The target was an RNA polymerase sigma factor 70 region 4 type 2 domain-containing protein from Bdellovibrionales.

Target sequence: MDDSIIRSCLLFFLVTLDDENRVYSCCESALSSARKAQHKKELPRLQPLVVEEATKVFYDSPRKTFGARRPLGLTSLPSEELRSDLKKLSQKVSKEQFVSFVWNEISRMPLSDIAEGLKVSEGTVEYRTQEVLKAWAQE

Starting minibinder: MSEEERRRRRSPFVSPRVQERLEYLTFVLFDHVIDVLLEPFLEYLGTNSDGDDDDRRRRRRRRLRR

The predicted pose of the binder on its target:
Amino acid sequence: MDDSIIRSCLLFFLVTLDDENRVYSCCESALSSARKAQHKKELPRLQPLVVEEATKVFYDSPRKTFGARRPLGLTSLPSEELRSDLKKLSQKVSKEQFVSFVWNEISRMPLSDIAEGLKVSEGTVEYRTQEVLKAWAQE
Amino acid sequence: MSEEERRRRRSPFVSPRVQERLEYLTFVLFDHVIDVLLEPFLEYLGTNSDGDDDDRRRRRRRRLRR
Repeated sequence: MDDSIIRSCLLFFLVTLDDENRVYSCCESALSSARKAQHKKELPRLQPLVVEEATKVFYDSPRKTFGARRPLGLTSLPSEELRSDLKKLSQKVSKEQFVSFVWNEISRMPLSDIAEGLKVSEGTVEYRTQEVLKAWAQE
Repeated sequence: MSEEERRRRRSPFVSPRVQERLEYLTFVLFDHVIDVLLEPFLEYLGTNSDGDDDDRRRRRRRRLRR
């Protein structure tokens, strides 16, 4: 599996999950599900399946446990202030908007892979991203 | 149009405060994932997946025995 795909998935969960101790198990679950789907459906690209499966894991995360919690060993992420800002931002926009923004601007997943994985147009992904950026500018 | 060019073209319409925060986030989070999280995560996957990583873990333990 390409390391860039793994990095994109880790970044997605690092930003979206409230509990950083769940990042590894959620990422493992999403990557495992995406690989199984790729093999079963004989699809050429893993990236849209990672977007799809990780987004499902994120949406289910308030109600489900995805394996053992594991401390990341981070003394601090780059700024507790920035993490607090992103959490406030996630509460001011729809989950679908925040998800598109994180895949697009933070995980740097290609636009076409995001659109395919979320089952929306590329224009919808861009629109959702712009709405999050506008909301962030108003804070 | 490349993904980098697409994101660049949007930069003039994003406030300077948000642009600075995005650049800081990208620089720090990407470096953090590479240097801090990626190798431990790969080791975590090996511990929870198949037996091939048992052999790798045993080899590493021999090298780090002191």

All structures and changes in binding described here were predicted computationally, not observed.

The first mutant combined Glu3→Asp, Arg7→Gln, Tyr24→Phe and Tyr44→Ile, and ranked about the same as the start. The binder's positions 3 and 7 lost their hydrogen bonds to the target's backbone, and Phe24 only grazed the target's Leu82. Ile44 still lay against the target's Tyr24 but could not hydrogen-bond to its Glu28. These bonds seemed dispensable, and the starting design was retained.

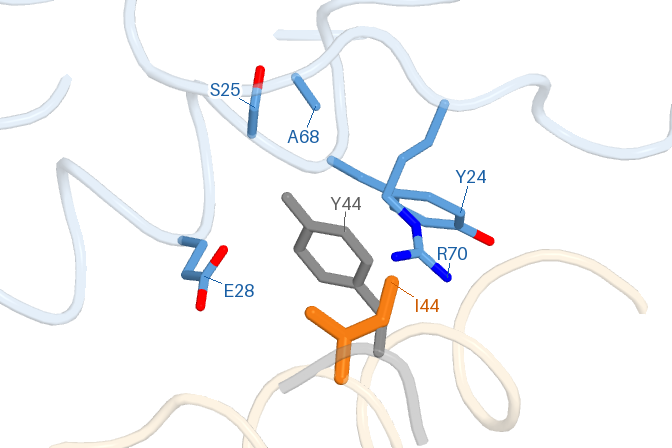
Tyr44→Ile near the target's Tyr24, Glu28 and Arg70, with the old side chain gray, the new one orange and target residues blue. Throughout, dashed lines are the polar contacts of just the one model drawn; some don't hold up in repeat predictions, and the text doesn't count them.

Leu29→Met, in the binder's second helix, was predicted to be harmless but no help. Methionine kept the contact with the target's Pro78 and also reached Leu14, while a few contacts slipped elsewhere. It was not kept.

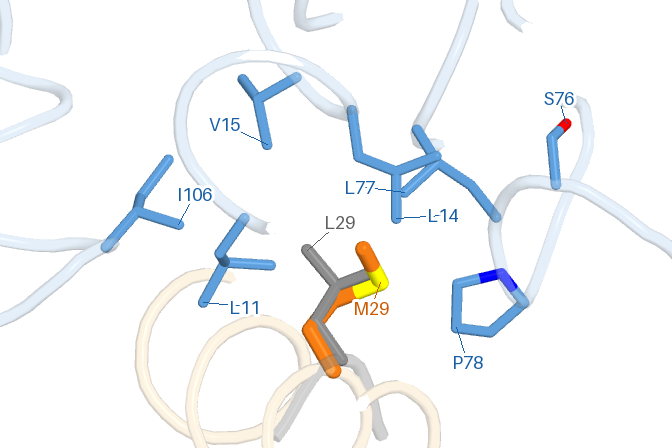
Leu29→Met among the target's Leu14, Val15 and Pro78.

Leu22→Ser ranked worse. The leucine had sat against the target's Phe101 and Trp136, and with serine the complex could not be modelled reliably. A small polar group was probably a poor match for those aromatic rings.

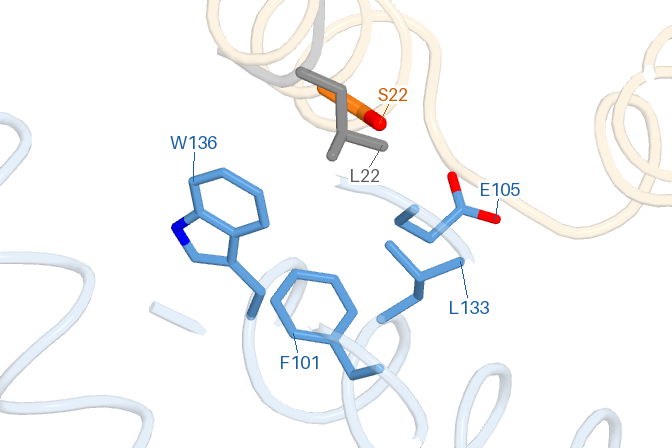
Leu22→Ser beside the target's Phe101 and Trp136.

A mutant carrying Arg7→Leu, Ser15→Met, Leu22→Glu and Phe30→Trp also ranked below the start, with no dependable binding mode. Glutamate put a charge where leucine had met aromatic rings, a plausible cause. However, the binder's Arg7 had bonded to the target's backbone and Phe30 had touched the target's Leu11 and Arg108, so the blame could not be assigned.

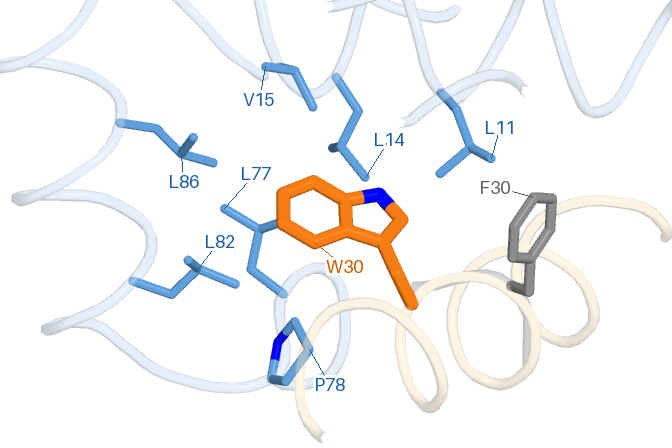
Phe30→Trp with the target's Leu11, Leu14 and Val15.

Leu25→Met ranked far better and became the best design so far. Methionine preserved the leucine's contacts with the target's Leu82, Leu86 and Ile106 and extended to Trp136. The binder's neighbouring Leu29 also gained the target's Val15 and Leu82. A longer, unbranched side chain probably fitted this hydrophobic patch more fully.

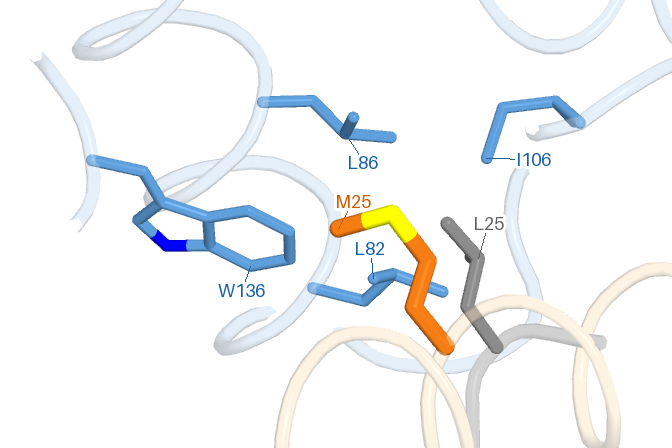
Leu25→Met among the target's Leu82, Leu86, Ile106 and Trp136.

On that background, Arg21→Val, Val28→Asp, Phe30→Leu and Phe41→Trp together ranked far worse, and no trustworthy complex emerged. Valine could not replace Arg21's salt bridges to the target's Asp85 and Glu139, and aspartate brought a charge to where the target's Pro78 had been contacted. Tryptophan may also have crowded the site around the target's Ile6, Leu10 and Leu31. Any of these could have contributed.

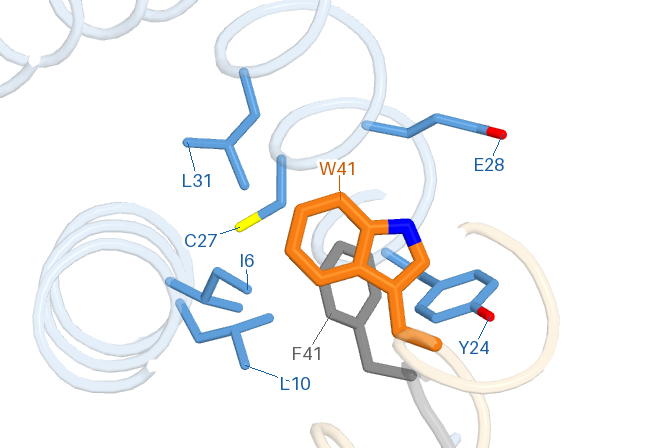
Phe41→Trp with the target's Ile6, Leu10, Tyr24 and Leu31.

The combination of Arg10→Val, His32→Gln, Val33→Asp and Asn48→Phe was predicted to be harmful. The binder shifted, and position 10 lost its salt bridges to the target's Glu105 and Glu126. Gln32 gave up the histidine's backbone bond to the target's Ser76, while Asp33 left the target's Leu10 and Leu11 for Leu77. Phe48's packing against the target's Glu28 evidently did not compensate.

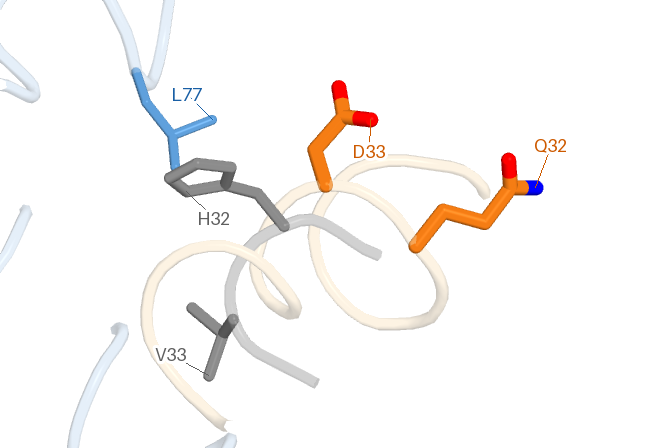
Val33→Asp and His32→Gln near the target's Leu77, with the old binder overlaid on the new pose.

Next came Glu3→Ile, Val18→Gln, Leu22→Phe and Phe30→His, which ranked far better and were all carried forward in the best design so far. Phe22 kept the leucine's contacts with the target's Phe101, Glu105 and Trp136 and added Leu133. Gln18 and His30 hydrogen-bonded to the backbone of the target's Ala137 and Ile106, respectively, while Ile3 made no lasting contact. Fuller packing and the new bonds could both have helped, but no change was tested alone.

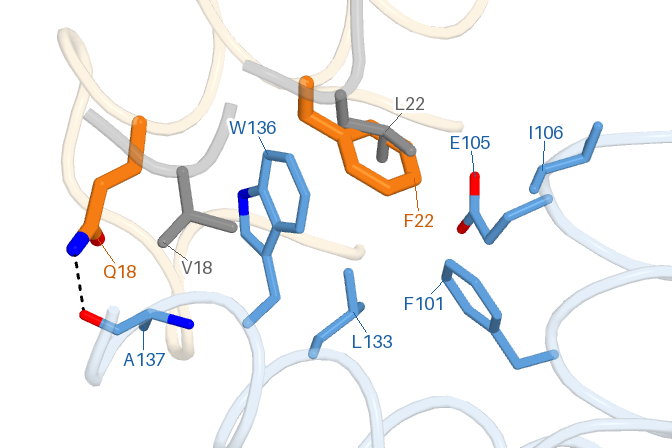
Leu22→Phe and Val18→Gln with the target's Phe101, Leu133, Trp136 and Ala137.

Ile34→Leu, Leu38→Met, Phe41→Arg and Leu45→Glu ranked worse as a set. Leu34 stayed on the target's Arg7 and Met38 packed more closely nearby, but Arg41 and Glu45 came away from the target. Phe41 had nestled among the target's Ile6, Leu10, Tyr24, Cys27, Glu28 and Leu31, a largely nonpolar site that probably had little use for a charge.

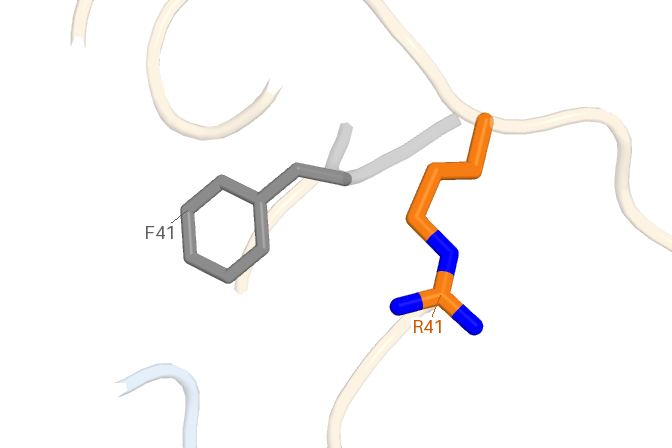
Phe41→Arg, with the old binder overlaid on the new pose and no target residue near enough to draw.

Val33→Ile added just a methyl group and was predicted to be harmful. Valine had fitted against the target's Arg7, Leu10 and Leu11, whereas isoleucine touched Leu14 instead, suggesting little spare room.

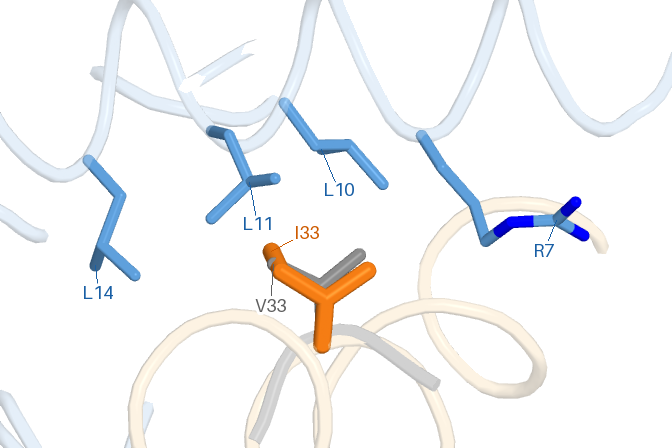
Val33→Ile with the target's Arg7, Leu10, Leu11 and Leu14.

With Val33→Trp, the design ranked far worse. The indole lay against the target's Leu14, Leu77, Ser79 and Leu82, while the binder's Ile34 took over Leu10 and Leu11. The new contacts apparently did not make up for vacating the valine's site.

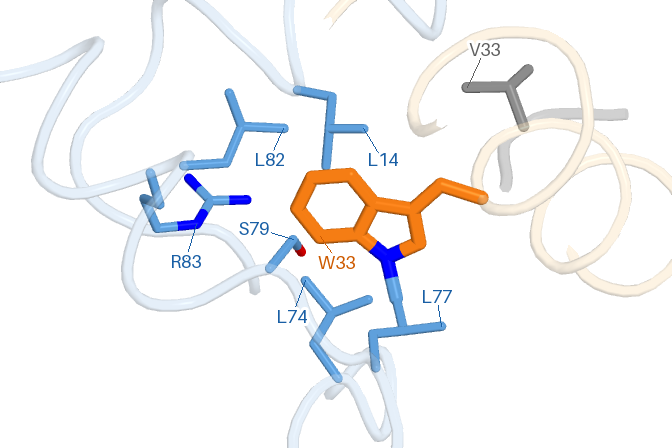
Val33→Trp near the target's Leu14, Leu77, Ser79 and Leu82, with the old binder overlaid on the new pose.

Arg6→Phe, Arg9→Tyr, Val33→Ile and Pro40→Gly were together predicted to be very harmful. The binder moved, losing the first helix's salt bridges from Arg6 to the target's Glu105 and from Arg9 to its Glu126. Ile33 was displaced toward the target's Pro78, and Gly40 scarcely reached the target's Tyr24. Isoleucine had already been unfavorable alone, and the other changes probably compounded that.

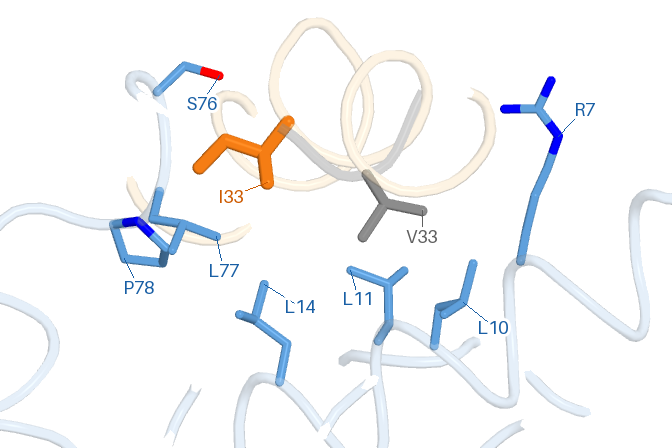
Val33→Ile with the target's Leu10, Leu11, Leu77 and Pro78.

Arg21→Ile ranked far below the best design so far. Isoleucine still touched the target's Trp136 and added Leu82, but the binder shifted and its Arg6, Arg9 and Arg10 lost contacts. Local packing did not explain the drop. Arginine's charge, which had paired with the target's Asp85 in earlier models, may have helped position the helix.

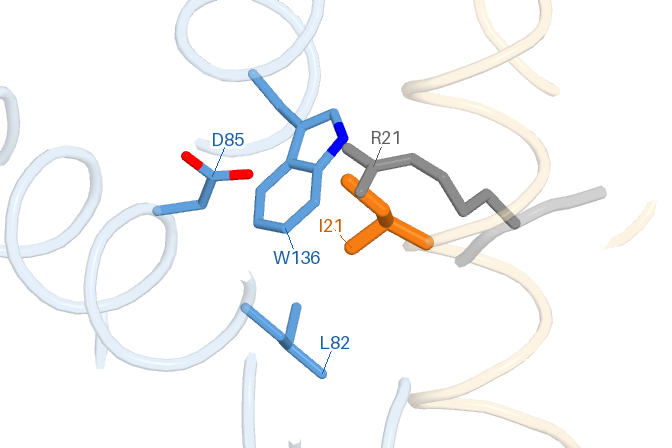
Arg21→Ile near the target's Leu82, Asp85 and Trp136, with the old binder overlaid on the new pose.

Asn48→Arg left the ranking essentially unchanged and was not adopted. Asparagine had only brushed the target's Glu28, and arginine formed a salt bridge with it. An ion pair at the edge of the interface may have gained little over contact with water.

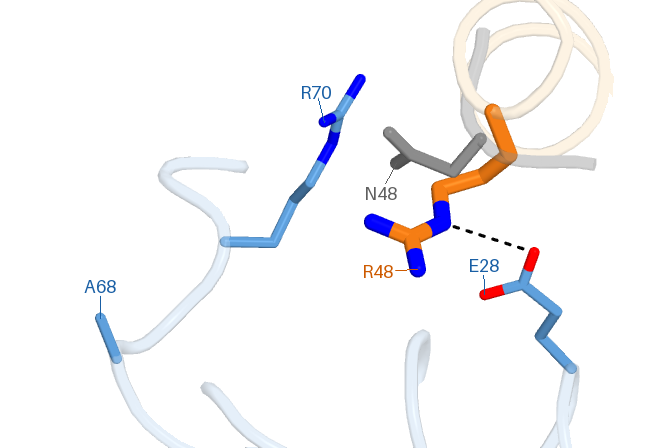
Asn48→Arg beside the target's Glu28 and Arg70.

Ser11→Ala, Tyr44→Phe, Asn48→Arg and Arg56→Ala were predicted to be harmless, without improving on the best design so far. The binder's positions 11 and 56 had no stable contacts before or after, and Arg48 again paired with the target's Glu28. Phe44 kept the tyrosine's packing without its hydrogen bond, another sign that the hydroxyl was optional.

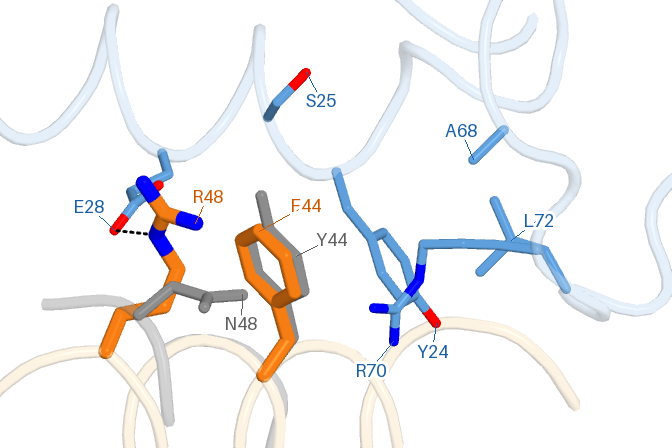
Tyr44→Phe and Asn48→Arg with the target's Tyr24, Ser25 and Glu28.

Phe41→Ser ranked worse. Of the broad site the ring had filled, serine touched only the target's Tyr24, and the binder's Pro40 and Tyr44 lost their hold on that residue. The phenylalanine probably anchored this stretch of helix.

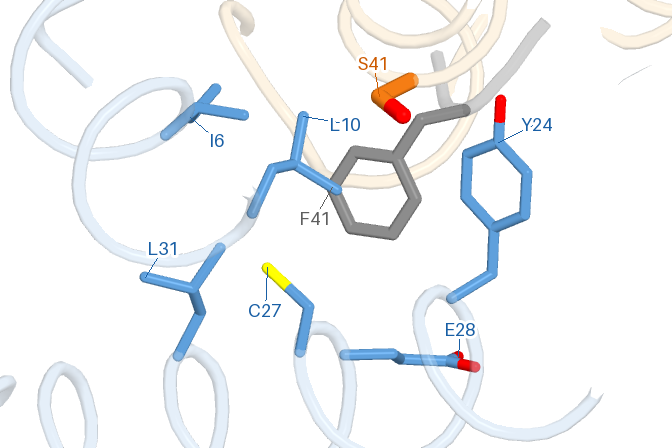
Phe41→Ser among the target's Ile6, Leu10, Tyr24, Cys27 and Leu31.

The best design overall carried Glu3→Ile, Val18→Gln, Leu22→Phe, Leu25→Met and Phe30→His. It ranked far better than the start, with a confidently predicted interface.

Final minibinder: MSIEERRRRRSPFVSPRQQERFEYMTFVLHDHVIDVLLEPFLEYLGTNSDGDDDDRRRRRRRRLRR

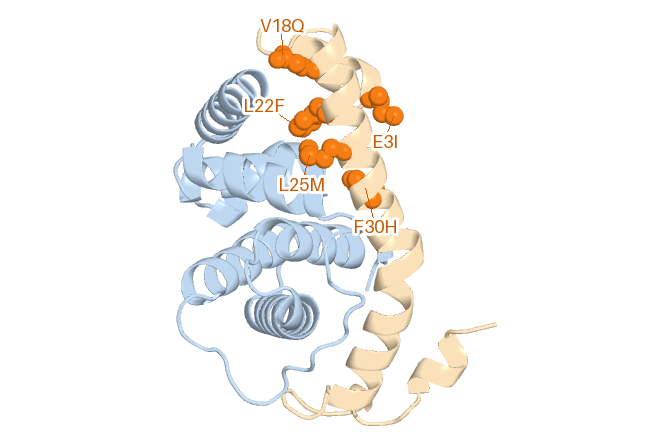
The final complex, with the target pale blue, the binder pale orange and the side chains that differ from the start as orange spheres.

For this target, the predictions favored a long helix with closely fitted hydrophobic side chains. Binder position 22 suited phenylalanine or leucine against the target's Phe101 and Trp136, and position 25 preferred methionine against its Leu82, Leu86 and Trp136. Position 33 did best with a small valine on the target's Leu10 and Leu11, and position 41 with phenylalanine among its Ile6, Leu10 and Leu31.

Around that core, the models favored keeping the binder's Arg21. With less certainty, because they were only changed in groups, they also supported arginines at 6, 9 and 10 near the target's Glu105 and Glu126, and backbone-bonding side chains at 18 and 30. They argued against serine or charge at 22 and 41, extra bulk or charge at 33, and branched aliphatic residues at 21, while an added salt bridge at 48 brought no predicted gain.